The target is a nucleotide pyrophosphohydrolase from Cyanobacteriota.

Target sequence: MLLTRQQAKAQKRNAKRLGQILLDARIELDHRLAYLEETAIYHGDWELATLSDSQEVYAVIGELLTIAEKLSESNHFEIEDKLSQVEDKFYSY

Starting minibinder: MSEAEKLLKKIKKKLEKVDPYDEEEVDEAADAINKLLEKQIDDPEKIKEYIEELLPPEDFNARNERVVMRANIKLLDEKLEKFKDLFQ

Folding the sequences together gives this model.
């Protein structure tokens, strides 16, 4: 089934949103890795380094990559609700 | 033993031998994890959960967290390149 012109525009905007959240999550991983490396490598405090909870970032990345895979397989795949849920999760911290 | 169990055992052996202060060993372990997870084609976002299920229950796998983060960064960079046209 082909998308209408308006549906195609909406999907293009949502794909850009998806990419932006993934990029922001990538940047967040850089910051957390730098923190881990400074605390563990520079100061030798592996207990302090692991108190940082990166699991929510990994979960966000996983959900977004799943959406990207499904969208790449079918441009009919509606992502607005899932994308908004993940967006709220990621940016509310 | 299933093929998935063999792969997970290989990941465990690499993690047990990594010196977390050695950047090259950490990077090599992250690469090995990513290659093995590609063979588990349906679960790229759960790298940390799989590794934590494989490790001893002592909950002192803190030294492996550097490897996990590097593996996730490598995966995400690969996927960002794969999907770059989609996001434009």

All structures and binding changes here are computed predictions, unconfirmed by measurement.

Q: The starting design is the first template for comparison. Its D77, in helix 4, forms a salt bridge with target R26. Is the D77→W mutant worth synthesizing for tighter binding?

A: No, it is predicted to bind far worse. The mutant cannot be placed reliably on the target. Trading a charge partner for a bulky neutral ring is the likely cost.

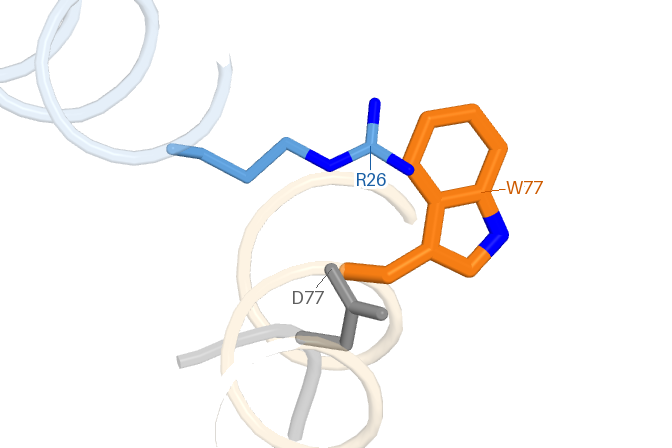
D77→W beside target R26, with the old side chain gray, the new one orange and target residues blue. These views use one predicted model apiece and draw its polar contacts as dashes; some don't hold up in repeat predictions, and the text doesn't count them.

Q: Binder R66, in helix 4, touches target L36 and I41 and pairs with E37. Good or bad for binding: R66→Y?

A: Bad, by prediction. Tyrosine touches target L33 and hydrogen-bonds to E37, but binder R70 also loses its bridge to E37. That acid seems to prefer positive partners.

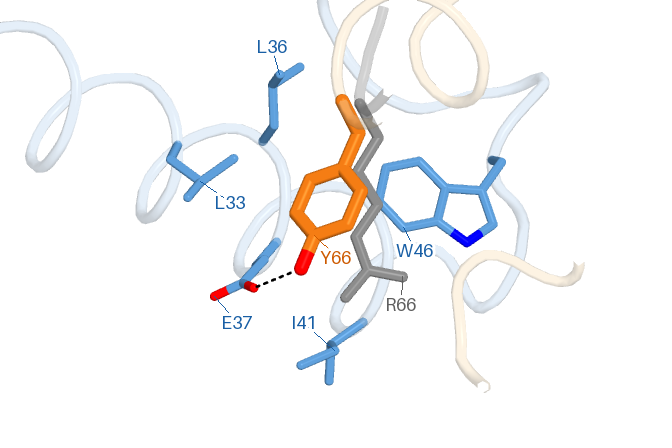
R66→Y among target L33, L36, E37 and I41.

Q: Binder K82, late in helix 4, forms a salt bridge with target E69. Does K82→H improve recognition of the target?

A: No, predicted recognition worsens. Histidine makes no lasting contact, probably because it is shorter and mostly uncharged.

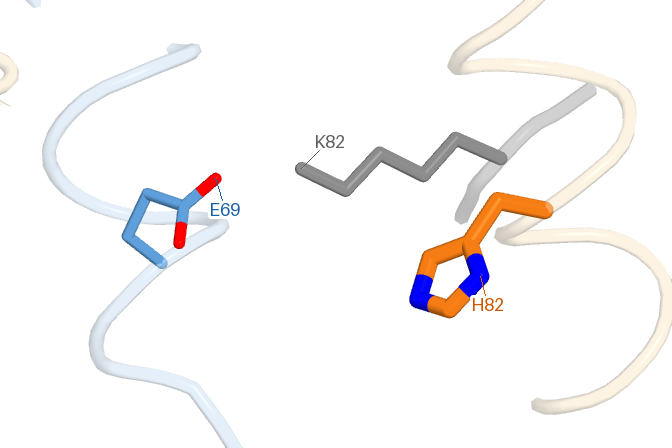
K82→H beside target E69.

Q: Binder E65, in helix 4, touches target L36 and hydrogen-bonds to Y58. How does E65→N fare against the template?

A: It is predicted to fare worse. Asparagine still touches target L36 but loses the bond to Y58, suggesting that a neutral amide is a poor replacement for the carboxylate.

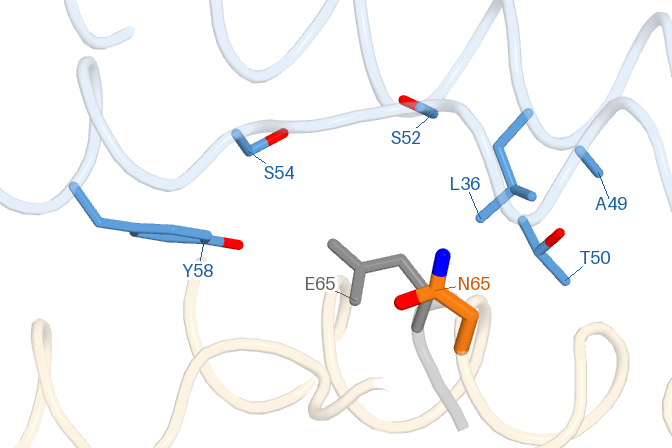
E65→N among target L36, T50, S54 and Y58.

Q: Binder F87, in the terminal loop, rests against target L18, G19 and L22. With F87→Y, does the binder become less sticky?

A: No, it is predicted to become far stickier, and this mutant becomes the template. Tyrosine keeps only the contact with target G19, while binder I41 now meets target L65 and E69 and makes a backbone hydrogen bond to T66. A shifted pose may account for the gain, which the tyrosine's own contacts do not explain.

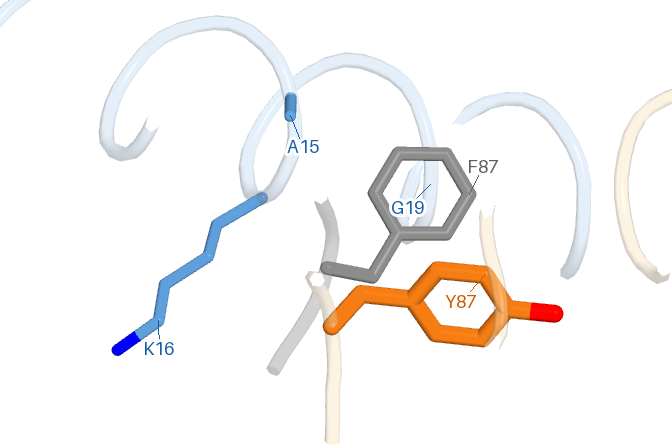
F87→Y near target A15, K16 and G19, with the old binder laid onto the new pose.

Q: Binder M69, in helix 4, lies against target R32, L33, L36 and Y58. Is M69→K worth synthesizing for tighter binding?

A: No, predicted binding is far worse. Lysine hydrogen-bonds to target S52 and S54 but leaves L36 and Y58, and binder I41 loses its contacts. The new bonds probably cannot repay putting a charge in a largely nonpolar site.

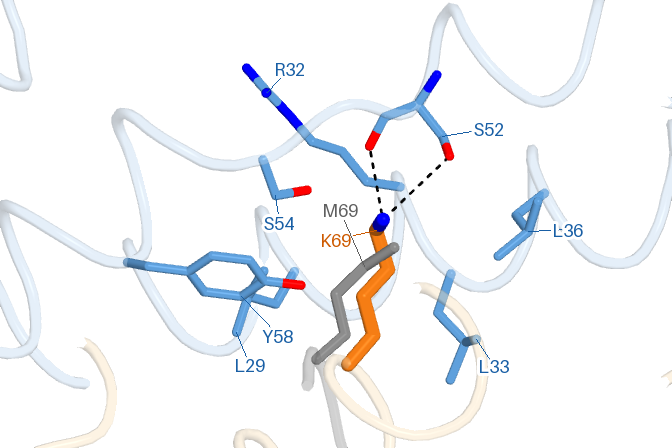
M69→K among target R32, L33, L36, S52, S54 and Y58.

Q: Binder R63, early in helix 4, touches target W46 and forms a salt bridge with E47. Good or bad for binding: R63→E?

A: Neither, as modelled. Glutamate has no stable target contact, so the arginine's interactions appear dispensable. The template keeps R63.

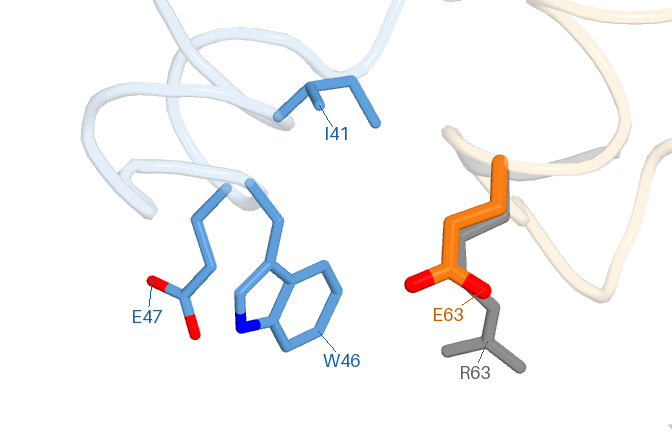
R63→E near target W46 and E47.

Q: Binder I73, midway along helix 4, contacts target R26 and L29. Does I73→M improve recognition?

A: No, predicted recognition is about the same, and the template stands. Methionine also reaches target D30 and L33, but its greater flexibility may offset the extra contact.

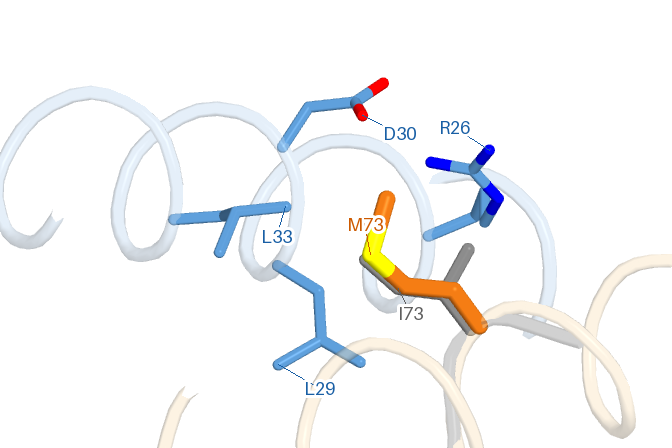
I73→M among target R26, L29, D30 and L33.

Q: Binder L80, in helix 4, sits against target L22, L23 and R26. How does L80→M fare against the template?

A: About equally in the prediction, so it is not kept. Methionine touches the same residues, suggesting that either nonpolar chain covers this patch.

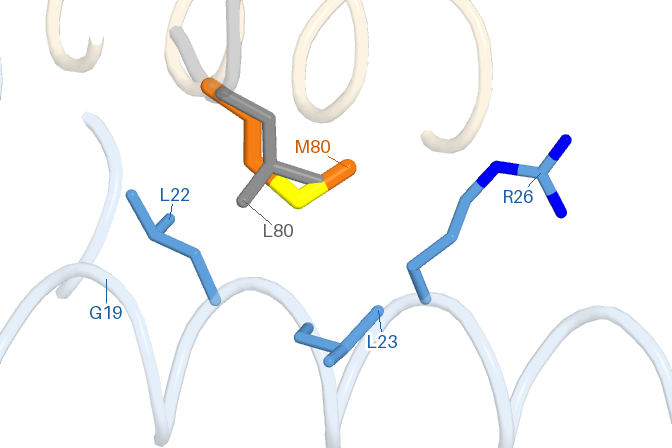
L80→M among target L22, L23 and R26.

Q: Binder loop residue I41 contacts target L65 and E69, with a backbone hydrogen bond to T66. With I41→G, does the binder become less sticky?

A: Yes, it is predicted to be far less sticky. Glycine only grazes target T66 and E69. Removing the side chain uncovers target L65 and may loosen the loop that supplied the hydrogen bond.

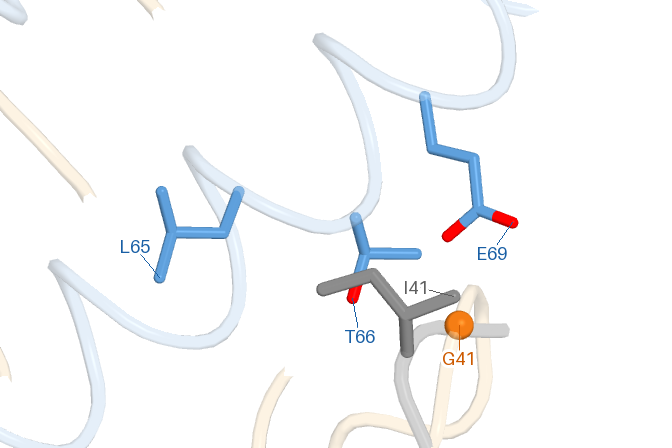
I41→G beside target L65, T66 and E69.

Q: In this template, binder E65 touches target L36 and Y58 and hydrogen-bonds to S54 and Y58. Is E65→M worth synthesizing for tighter binding?

A: No, it is expected to bind far worse. Methionine retains only target L36. It has the length, but presumably cannot satisfy the hydroxyl groups that glutamate engaged.

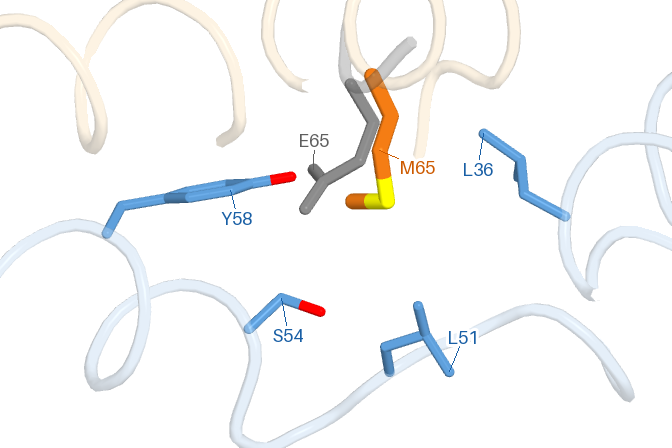
E65→M among target L36, S54 and Y58.

Q: Binder M69 contacts target R32, L33, L36 and Y58. Good or bad for binding: M69→V?

A: Neither, by prediction, and M69 stays. Valine touches target L29, L33 and Y58, while binder E65 gains a salt bridge to target R32. Set beside the lysine mutant, this suggests that nonpolar character matters more here than length.

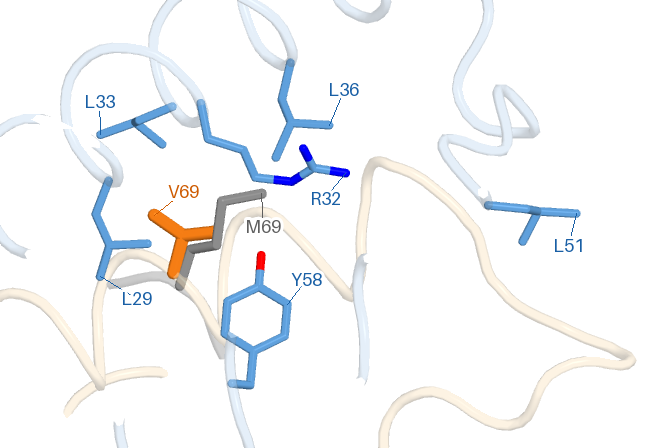
M69→V among target L29, R32, L33, L36 and Y58.

Q: Binder P20, in a loop, leans on target W46. Does P20→Y improve recognition?

A: No, modelled recognition is essentially unaffected, so the template is unchanged. Tyrosine finds no consistent partner, implying that the proline's contact contributes little.

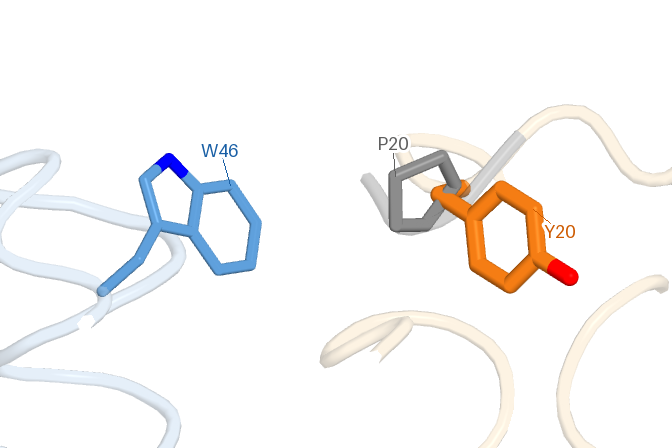
P20→Y beside target W46.

Q: Binder V68, in helix 4, touches target Y58. How does V68→W fare against the template?

A: Far worse, according to the prediction. Tryptophan still touches target Y58, but binder I41 loses its hydrogen bond to target T66, and binder P44 leaves target E63 and T66. The large ring may pry that part of the binder away.

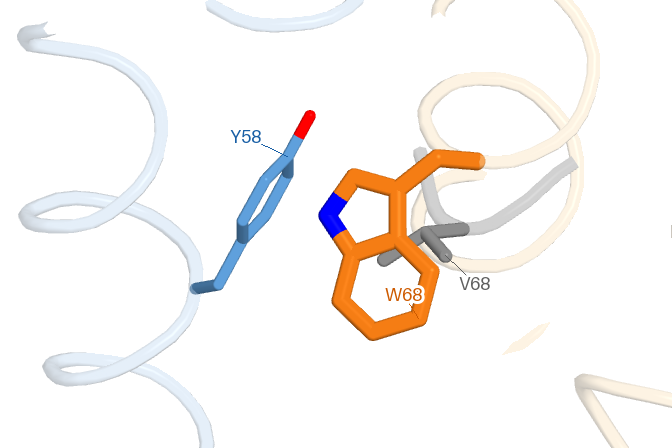
V68→W beside target Y58.

Q: Binder E65 lies against target L36 and hydrogen-bonds to S54 and Y58. With E65→F, does the binder become less sticky?

A: Yes, predicted stickiness falls sharply. No dependable pose emerges, so the new contacts are unknown. As with methionine, losing the carboxylate is a plausible cause, and the ring may add crowding.

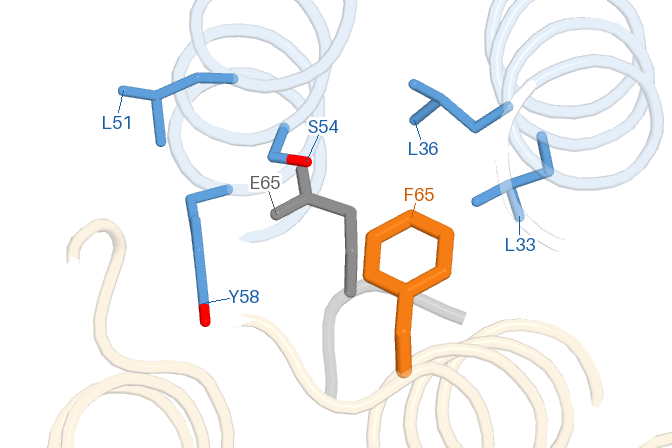
E65→F among target L36, S54 and Y58.

Q: Binder N72, in helix 4, touches target I61. Is N72→L worth synthesizing for tighter binding?

A: Yes, likely worth it: predicted binding improves, and this mutant becomes the template. Leucine settles against target L29 and Y58, a greasy surface that probably suits it better than an amide. Binder A62 also gains a backbone hydrogen bond with target L48, and binder E65 a hydrogen bond to target T50.

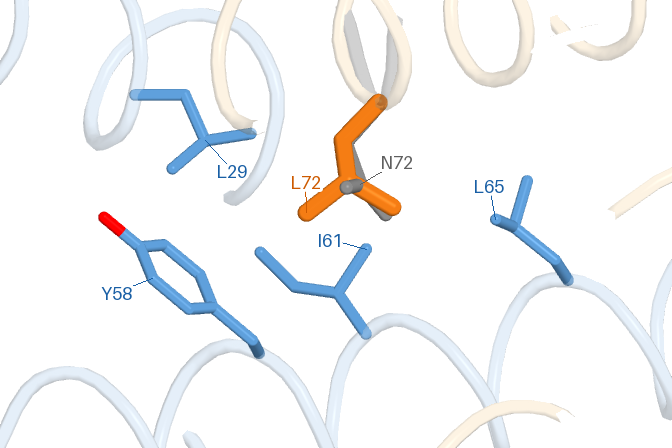
N72→L among target L29, Y58 and I61.

Q: Binder E65 now touches target L36 and hydrogen-bonds to T50, S54 and Y58. Good or bad for binding: E65→D?

A: Neither, as computed, and E65 stays. Aspartate touches target L36, T50 and Y58 but hydrogen-bonds only to Y58. Since asparagine, methionine and phenylalanine all did worse on earlier templates, an acid bonded to that tyrosine seems to be what matters.

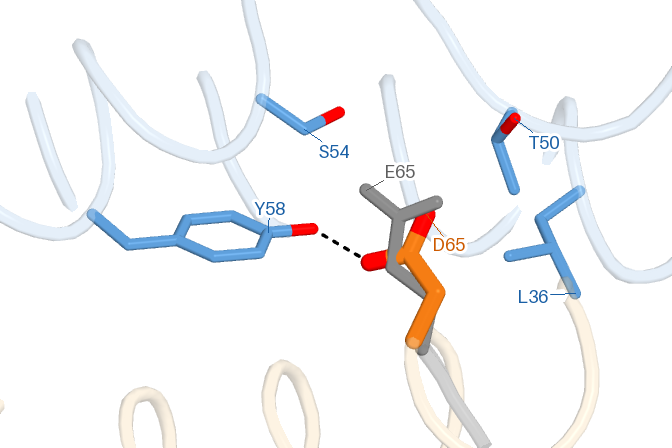
E65→D among target L36, T50, S54 and Y58.

Q: Binder L72 rests on target L29 and Y58. Does L72→I improve recognition?

A: No, predicted recognition is about equal, so leucine remains. Isoleucine keeps both partners, and the site apparently accepts either branching pattern.

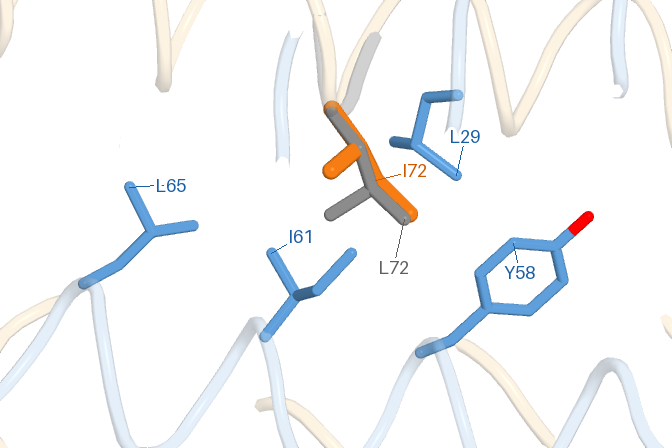
L72→I near target L29 and Y58.

Q: Binder L76, in helix 4, contacts target A25, R26, I61 and L65. How does L76→Y fare against the template?

A: It is predicted to fare worse. Tyrosine adds target L22, L29 and L64 and hydrogen-bonds to the I61 backbone. However, binder K79 loses target L22 and binder L80 loses target L23, so the ring may make room for itself at its neighbours' expense.

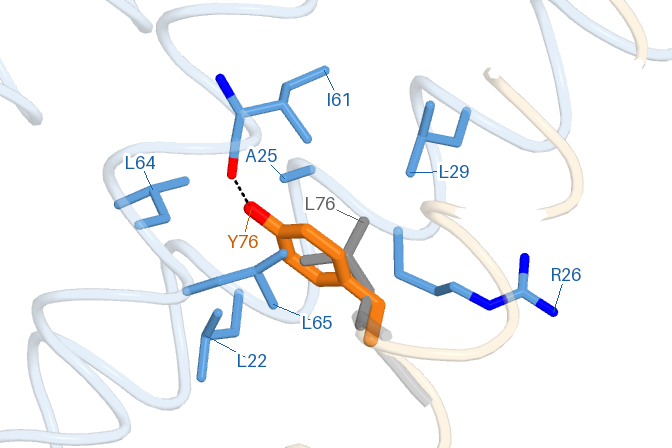
L76→Y among target L22, A25, R26, L29, I61, L64 and L65.

The best design overall carries F87→Y + N72→L and is predicted to bind far better than the start.

Final sequence: MSEAEKLLKKIKKKLEKVDPYDEEEVDEAADAINKLLEKQIDDPEKIKEYIEELLPPEDFNARNERVVMRALIKLLDEKLEKFKDLYQ

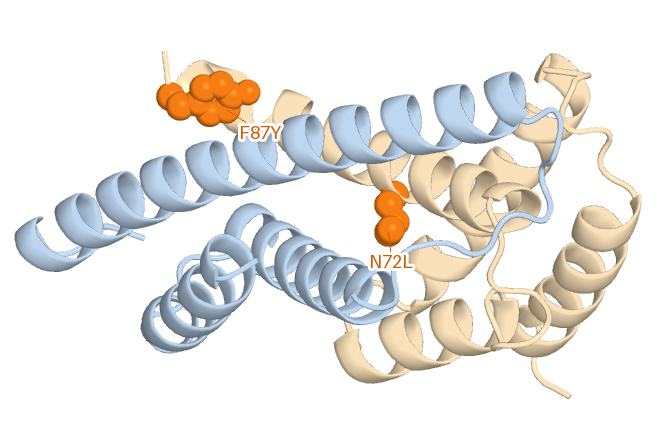
The final complex, with the target pale blue, the binder pale orange and the F87→Y + N72→L side chains as orange spheres.

The predictions favor a binder whose helix 4 lays moderately sized nonpolar side chains at positions 69, 72, 73, 76 and 80 along the target surface around L22, L29, L33, Y58 and I61. Around them, they favor an acid at binder position 65 for target Y58, aspartate at 77 for target R26, arginine at 66 for target E37 and lysine at 82 for target E69. In the binder's loops, they favor isoleucine at 41 over glycine and tyrosine at 87 over phenylalanine, the latter perhaps through its effect on the pose. Binder positions 20 and 63 appear less demanding.

They argue against aromatic replacements at binder positions 65, 66, 68, 76 and 77, a positive charge at 69 and a neutral residue at 65. Extra contacts alone do not ensure better predicted binding, especially when they displace others.